Substitutions in a nanobody against a Legionellales YchJ-like protein

A tryptophan on a helix marked this site on the target, a YchJ-like middle NTF2-like domain-containing protein from Legionellales. Around it lay acidic side chains and strands bearing more aromatic residues.

The target sequence was: MMCPCCSSKTYDACCKSYLDGKQIPPTAEALMRSRYTAYSLANINYIADTMKEQALEGFDSKDAKAWAEQVQWQKLDVLNSHEQEDRATVEFRAYYVYNGKLQVMQENSVFRRILGRWYYIGTA

The starting nanobody (VHH) was: QVQLVESGGGLVQAGGSLRLSCAASGLTSGISRMGWFRQAPGKEREFVAAIRWTGSTEYADSVKGRFTISRDNSKNTQYLQMNSLKPEDTAVYYCAARTFFSRSLTEEFAYWGQGTQVTVSS

Co-folded model of the target and the binder:
Amino acid sequence: MMCPCCSSKTYDACCKSYLDGKQIPPTAEALMRSRYTAYSLANINYIADTMKEQALEGFDSKDAKAWAEQVQWQKLDVLNSHEQEDRATVEFRAYYVYNGKLQVMQENSVFRRILGRWYYIGTA
Amino acid sequence: QVQLVESGGGLVQAGGSLRLSCAASGLTSGISRMGWFRQAPGKEREFVAAIRWTGSTEYADSVKGRFTISRDNSKNTQYLQMNSLKPEDTAVYYCAARTFFSRSLTEEFAYWGQGTQVTVSS
């Protein structure tokens, strides 16, 4: 099956090893793509495990899982990616269907590398 | 980009009621929490109430039993029913929201309305 993150790779060759915890994403973009894939599979544990700092405040795993299970993910476009040392931004557009209506979400996400691992911190 | 527009504010006598509405428009991108904050002159902005996408609610102690928050996910709209209003409830009320994907670097809520004035006279 093709990877949900729209990398043009199969799931097994793209996000699977990250979601399974067998490898860590080597870049912020790889992390962002893996988090999109995790949402598309309602794997909220991975979402929670890849957040640090302010991103965790107010996050509720049950809430996120209930929502993710009702959404039909369509497409992910990575628009821009900038990485310098332990800081990164990834701008993306996600397309999903909820209640029969197409929704389009665009975010410029901020990431930090902490002890060799990238984490989602919030939106710029 | 999500835009939040408040309505329903105004002047009311103590003991009265008001119903605030907040509609989200633009990219309606999976709003996980919606809420209300208020700011009286010379005071810090304070939390009033919030509601999660699943309907779970939270209230500040000062409004419990008097205020009720609700949301209609199909309309991306939340409502704050304010009963038994007191002069101390006088403030600008701000609608706030966060999505499942995003969180502001400085605040839990990434999106804010312009505010609506609520004035409670004695």

All structures and binding effects were computed, and none was measured. Numbering runs sequentially along each chain, with no antibody scheme.

At the start, the binder's CDR3 lay against the target's helices and strands, CDR2 met target D63, W67 and Y98, and CDR1 reached target V104 to Q106. Each step made one substitution in the template, meaning the best binder so far.

1. G30W replaced a CDR1 glycine that grazed target W67 and Y96. Scoring it suggested poorer binding, and the template stood. The variant could not be placed reliably on the target; an indole may have been too large for this spot.

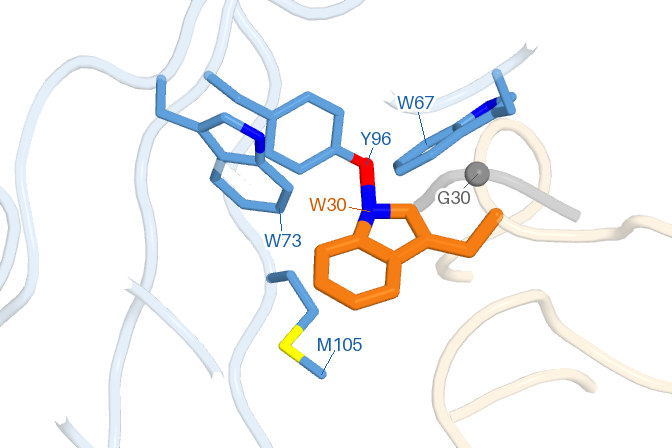
G30W near target W67, W73, Y96 and M105, with the old residue gray, the new one orange and the target's residues blue. Dashes in these pictures mark polar contacts in a single prediction; some don't hold up in repeat predictions, and the text doesn't count them.

2. F100W enlarged a CDR3 ring that rested on target D63, A64 and W67, while its backbone hydrogen-bonded to target Y39. The variant was dropped, with worse predicted binding. No dependable pose emerged, perhaps because the space along the helix did not accommodate a double ring.

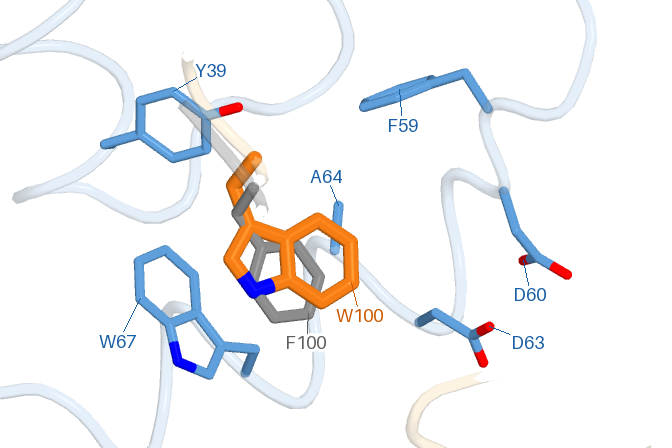
F100W with target Y39, D63, A64 and W67.

3. R52S shortened a CDR2 arginine that hydrogen-bonded to the backbone of target G58 and lay against target D60 and D63. The model said the interface was about as strong as before, so R52 stayed. The serine hydrogen-bonded to target D63, binder R98 picked up the G58 backbone, and binder S102 stopped packing against target E107. These gains and losses probably cancelled.

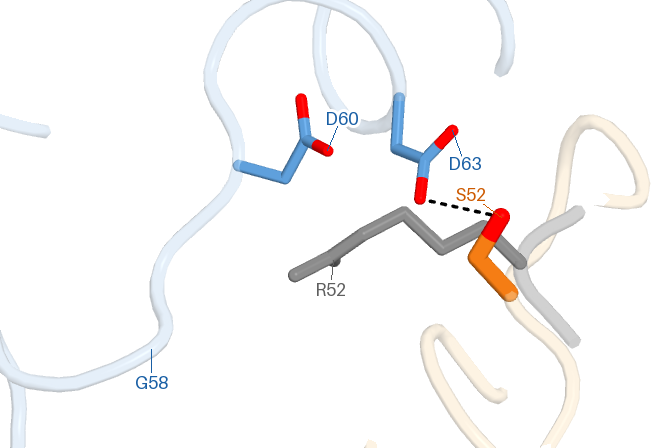
R52S with target G58, D60 and D63.

4. F101W changed a CDR3 residue that sat among target Y39, W67, W73 and M105, with a backbone hydrogen bond to target Y120. Scoring suggested better binding, and this became the template. The indole kept Y39, W73 and M105 and reached target Y36 and F92. Its wider aromatic contact apparently outweighed losing W67, the Y120 bond, and backbone hydrogen bonds from binder T54 and L105 to target D63 and Q54, respectively.

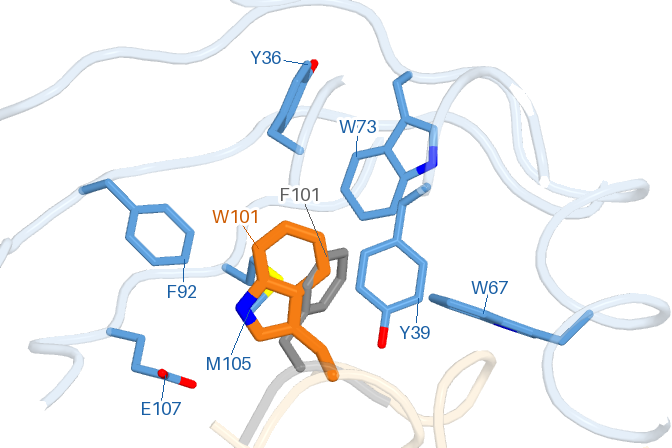
F101W among target Y36, Y39, W73, F92 and M105.

5. F100L put a branched aliphatic side chain in place of the ring lying on target D63, A64 and W67. The variant was predicted to bind far worse and was discarded. Its position on the target was uncertain, but leucine plausibly lacked the flat face needed against this helix.

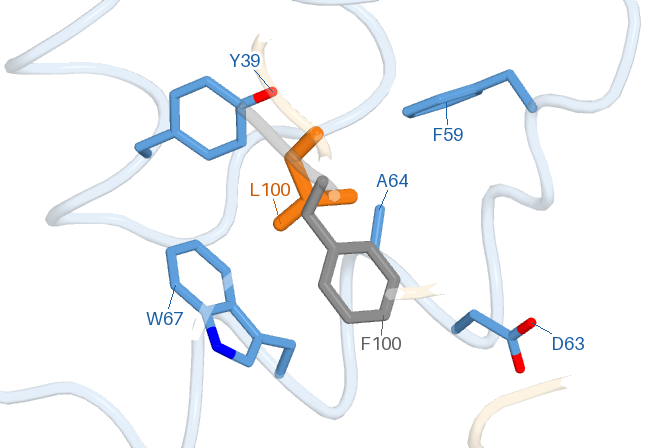
F100L with target Y39, D63, A64 and W67.

6. W101L exchanged the indole in the pocket of target Y36, Y39, W73, F92 and M105 for leucine. The model said this greatly weakened the interface, so W101 remained. There was no trustworthy pose; leucine was probably too small to span the aromatic walls.

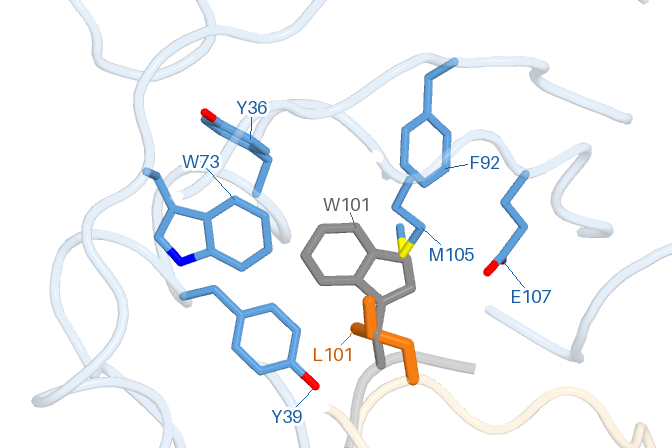
W101L among target Y36, Y39, W73, F92 and M105.

7. G30P put proline at the CDR1 glycine, which now just brushed target W67. Scoring suggested much poorer binding, and the template was unchanged. The complex could not be modelled with confidence. Proline restricts the backbone and removes its amide hydrogen, either of which could have disturbed the loop.

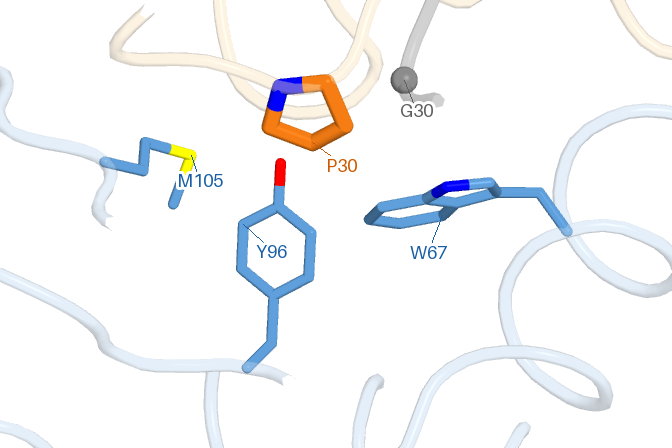
G30P near target W67, Y96 and M105.

8. F100M offered a flexible thioether where the phenyl ring met target D63, A64 and W67. The variant was set aside, as it was expected to bind worse. No reliable arrangement was found, and the result hinted that hydrophobicity alone was insufficient here.

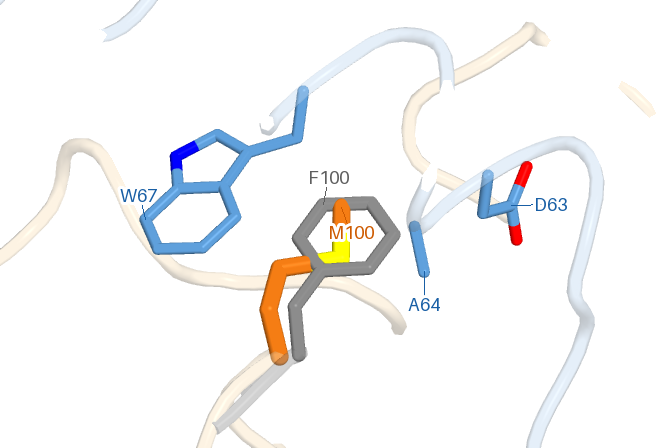
F100M with target D63, A64 and W67.

9. W101Y substituted a phenol for the indole contacting target Y36, Y39, W73, F92 and M105. The model indicated a much weaker interface, and tryptophan was retained. The variant had no convincing pose. Since phenylalanine had been accommodated, the likely trouble was burying a hydroxyl in a largely nonpolar pocket.

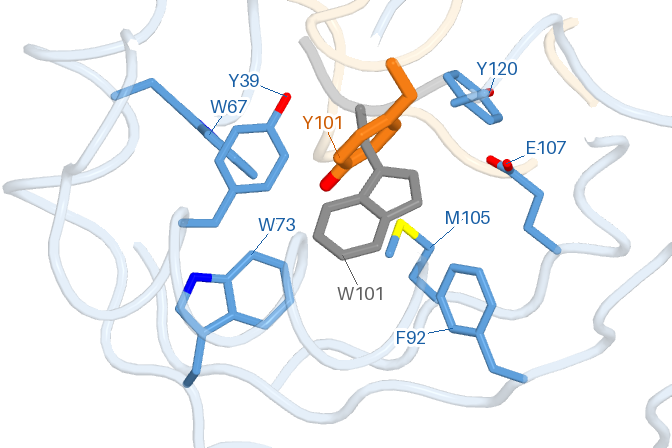
W101Y among target Y39, W73, F92, M105 and Y120.

10. S102F replaced a CDR3 serine that hydrogen-bonded to target E107. Scoring pointed to poorer binding, so serine stayed. The new contacts could not be established, but a phenyl group cannot make that bond and may have crowded the carboxylate.

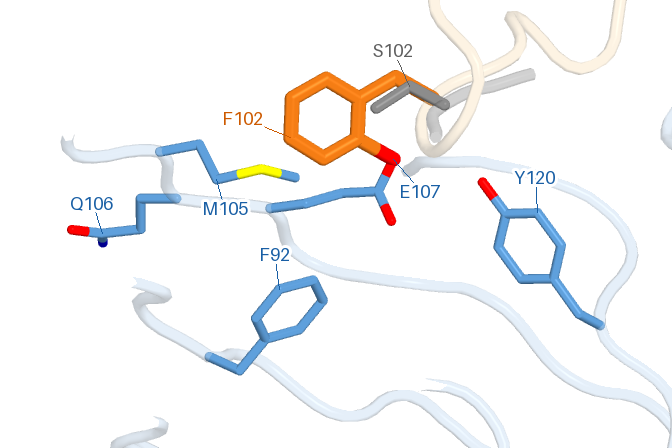
S102F with target F92, M105, E107 and Y120.

11. R103Q removed the charge from a CDR3 residue that leaned on target A55 and hydrogen-bonded through its backbone to target Y120 and T123. The variant was a keeper, with better predicted binding. Glutamine preserved those contacts and added packing against Y120, although binder T54 lost its hydrogen bond and packing with target D63. Arginine's initial salt bridge to target E57 was already absent from the template, so a shorter, neutral side chain may have fitted better at little cost.

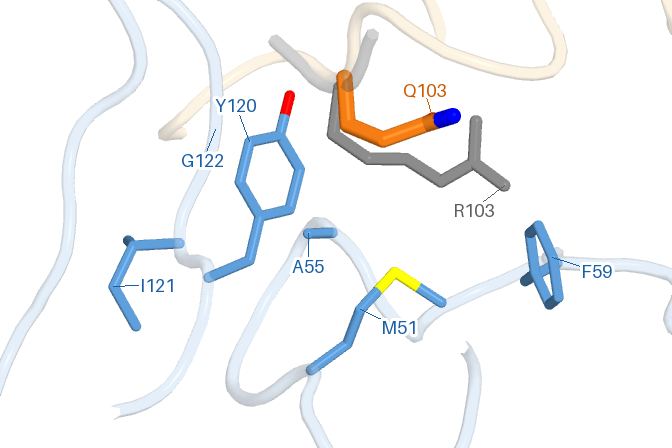
R103Q with target A55, F59, Y120 and G122.

12. W101F restored the original ring where tryptophan contacted target Y36, Y39, W73, F92 and M105 and now had a backbone hydrogen bond to target Y120. The model said binding was about the same, and the template kept W101. Phenylalanine lost Y36 and the Y120 bond but held the rest. Tryptophan's advantage in step 4 thus seemed to depend on its surroundings, in a way the contacts did not explain.

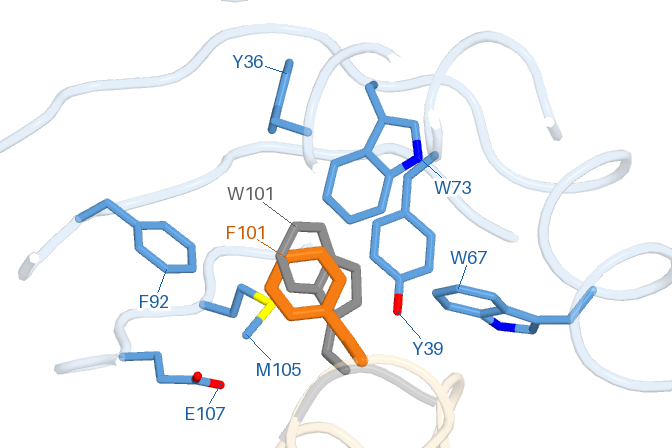
W101F among target Y36, Y39, W73, F92 and M105.

13. G30N added a small polar side chain at the CDR1 position skimming target W67. Scoring suggested better binding, and N30 was carried forward. Asparagine made only light contact with target W67, Y96 and M105, while binder R98 gained a hydrogen bond to the backbone of target G58. Asparagine tolerates several glycine-like backbone shapes, so it may have added surface without tryptophan's bulk or proline's constraint.

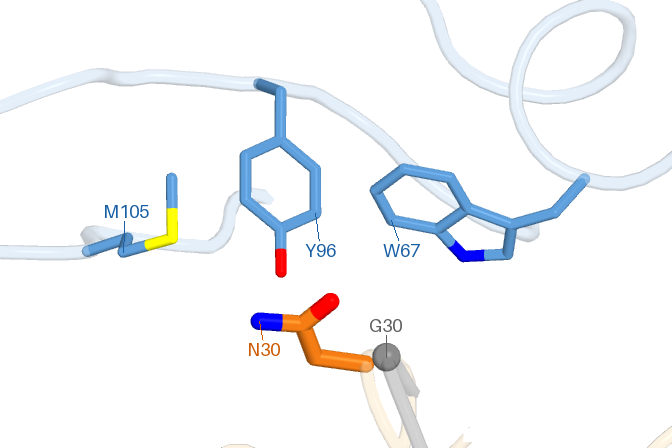
G30N near target W67, Y96 and M105.

14. F100M was tried on this template, where the ring still lay against target D63, A64 and W67. The variant was rejected, with far worse predicted binding. It gave no credible pose, which suggested that Q103 and N30 had not made the ring dispensable.

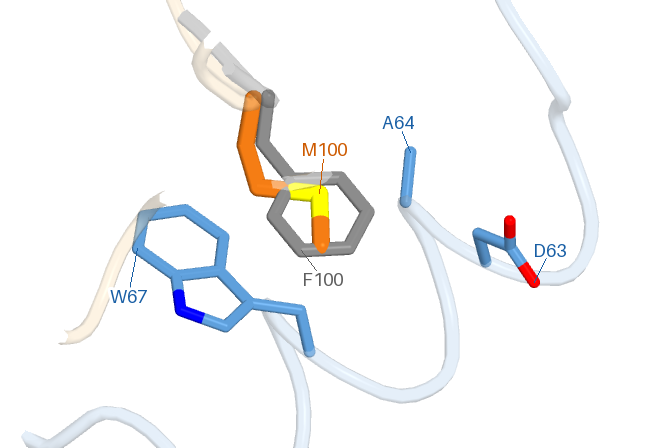
F100M beside target D63, A64 and W67.

15. S104R put a long cationic side chain at a CDR3 serine in glancing contact with target Q54, A55 and I121. The model said the interface was greatly weakened, so S104 remained. Arginine only skimmed Q54 and I121, and binder R98 lost its bond to target G58. These small changes did not account for so large a drop, though the loop may have been strained.

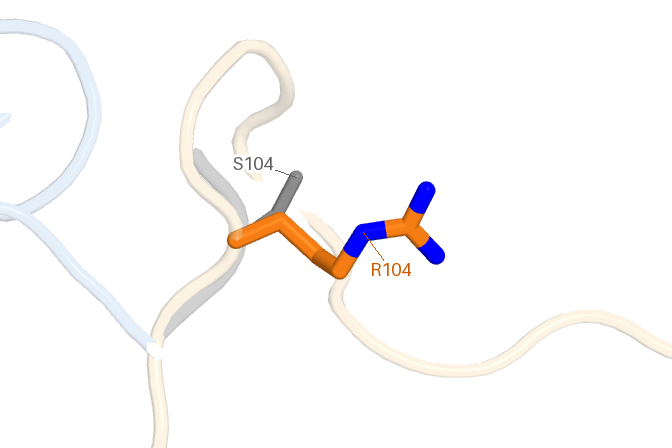
S104R, with no target residue close enough to be drawn.

16. F100L was revisited, replacing the same ring on target D63, A64 and W67. Scoring suggested far poorer binding, and phenylalanine stayed. As in step 5, no pose could be trusted, consistent with leucine being a poor match for the helix surface.

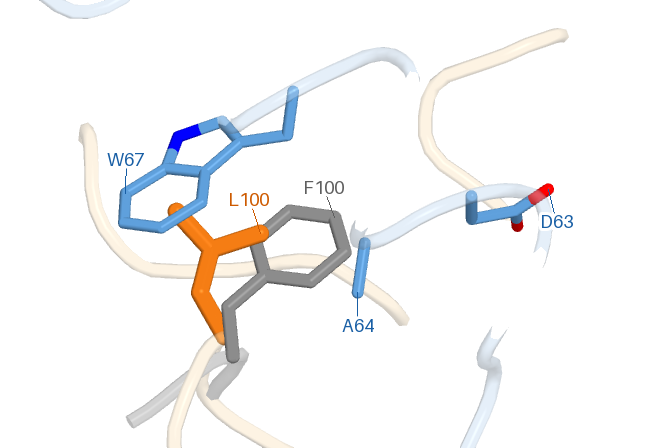
F100L laid onto the earlier design's pose, with target D63, A64 and W67.

17. T54S removed a methyl group from a CDR2 residue that by now scarcely reached target D63. The variant was predicted to bind better and became the template. Serine hydrogen-bonded to D63, and neighbouring binder W53 regained packing against it. Losing the branch probably let the hydroxyl approach the carboxylate more easily.

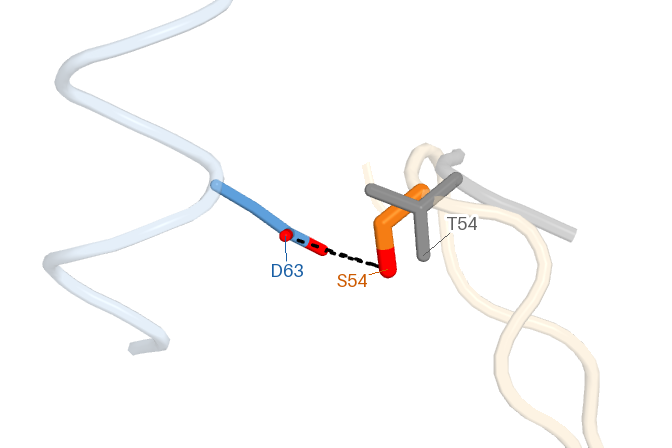
T54S with target D63.

18. F100M was made alongside S54, at the ring that packed against target D63, A64 and W67 and whose backbone bonded to target Y39. The model said it weakened the interface severely, and the template stood. Here a pose was available, and methionine kept all those partners. Binder R52 and E108 gained packing on target D60 and G58, respectively, while binder Q103 lost its packing on target Y120. That tally did not explain the loss; presumably a rigid ring made better contact with the same residues.

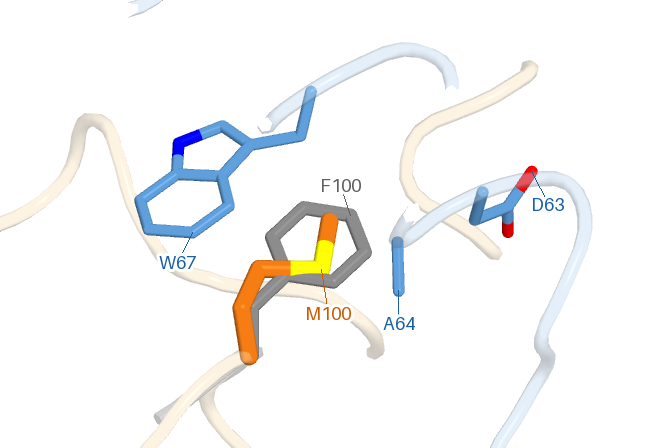
F100M against target D63, A64 and W67.

The best design was the template from step 17, carrying G30N, T54S, F101W and R103Q. It had a confidently modelled interface and was predicted to bind far better than the start.

Its sequence was: QVQLVESGGGLVQAGGSLRLSCAASGLTSNISRMGWFRQAPGKEREFVAAIRWSGSTEYADSVKGRFTISRDNSKNTQYLQMNSLKPEDTAVYYCAARTFWSQSLTEEFAYWGQGTQVTVSS

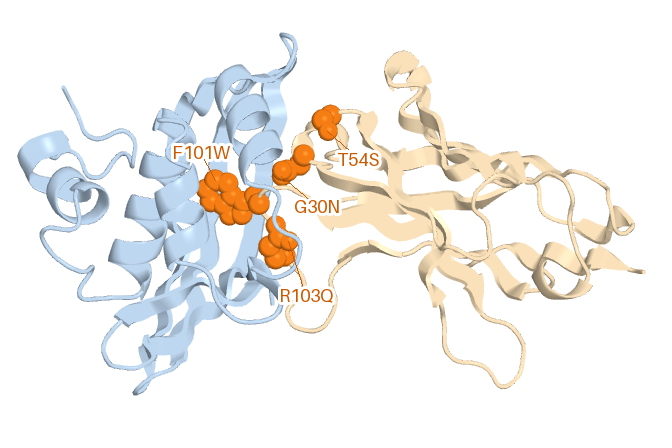
The whole final complex, with the target pale blue, the binder pale orange and the side chains that differ from the start as orange spheres.

The predictions favored a binder built around two adjacent CDR3 aromatics. Position 100 wanted phenylalanine against target D63, A64 and W67. Position 101 wanted tryptophan in the pocket of target Y36, Y39, W73, F92 and M105, although phenylalanine matched it once binder Q103 was present.

Around that pair, the predictions preferred modest polar side chains on the binder: S102 bonding to target E107, Q103 packing on target A55 and Y120, S54 bonding to target D63, and N30 resting lightly near target W67. Binder position 52 accepted arginine or serine. The choices to avoid, by predicted binding, were leucine, methionine or tryptophan at 100, leucine or tyrosine at 101, tryptophan or proline at 30, phenylalanine at 102 and arginine at 104.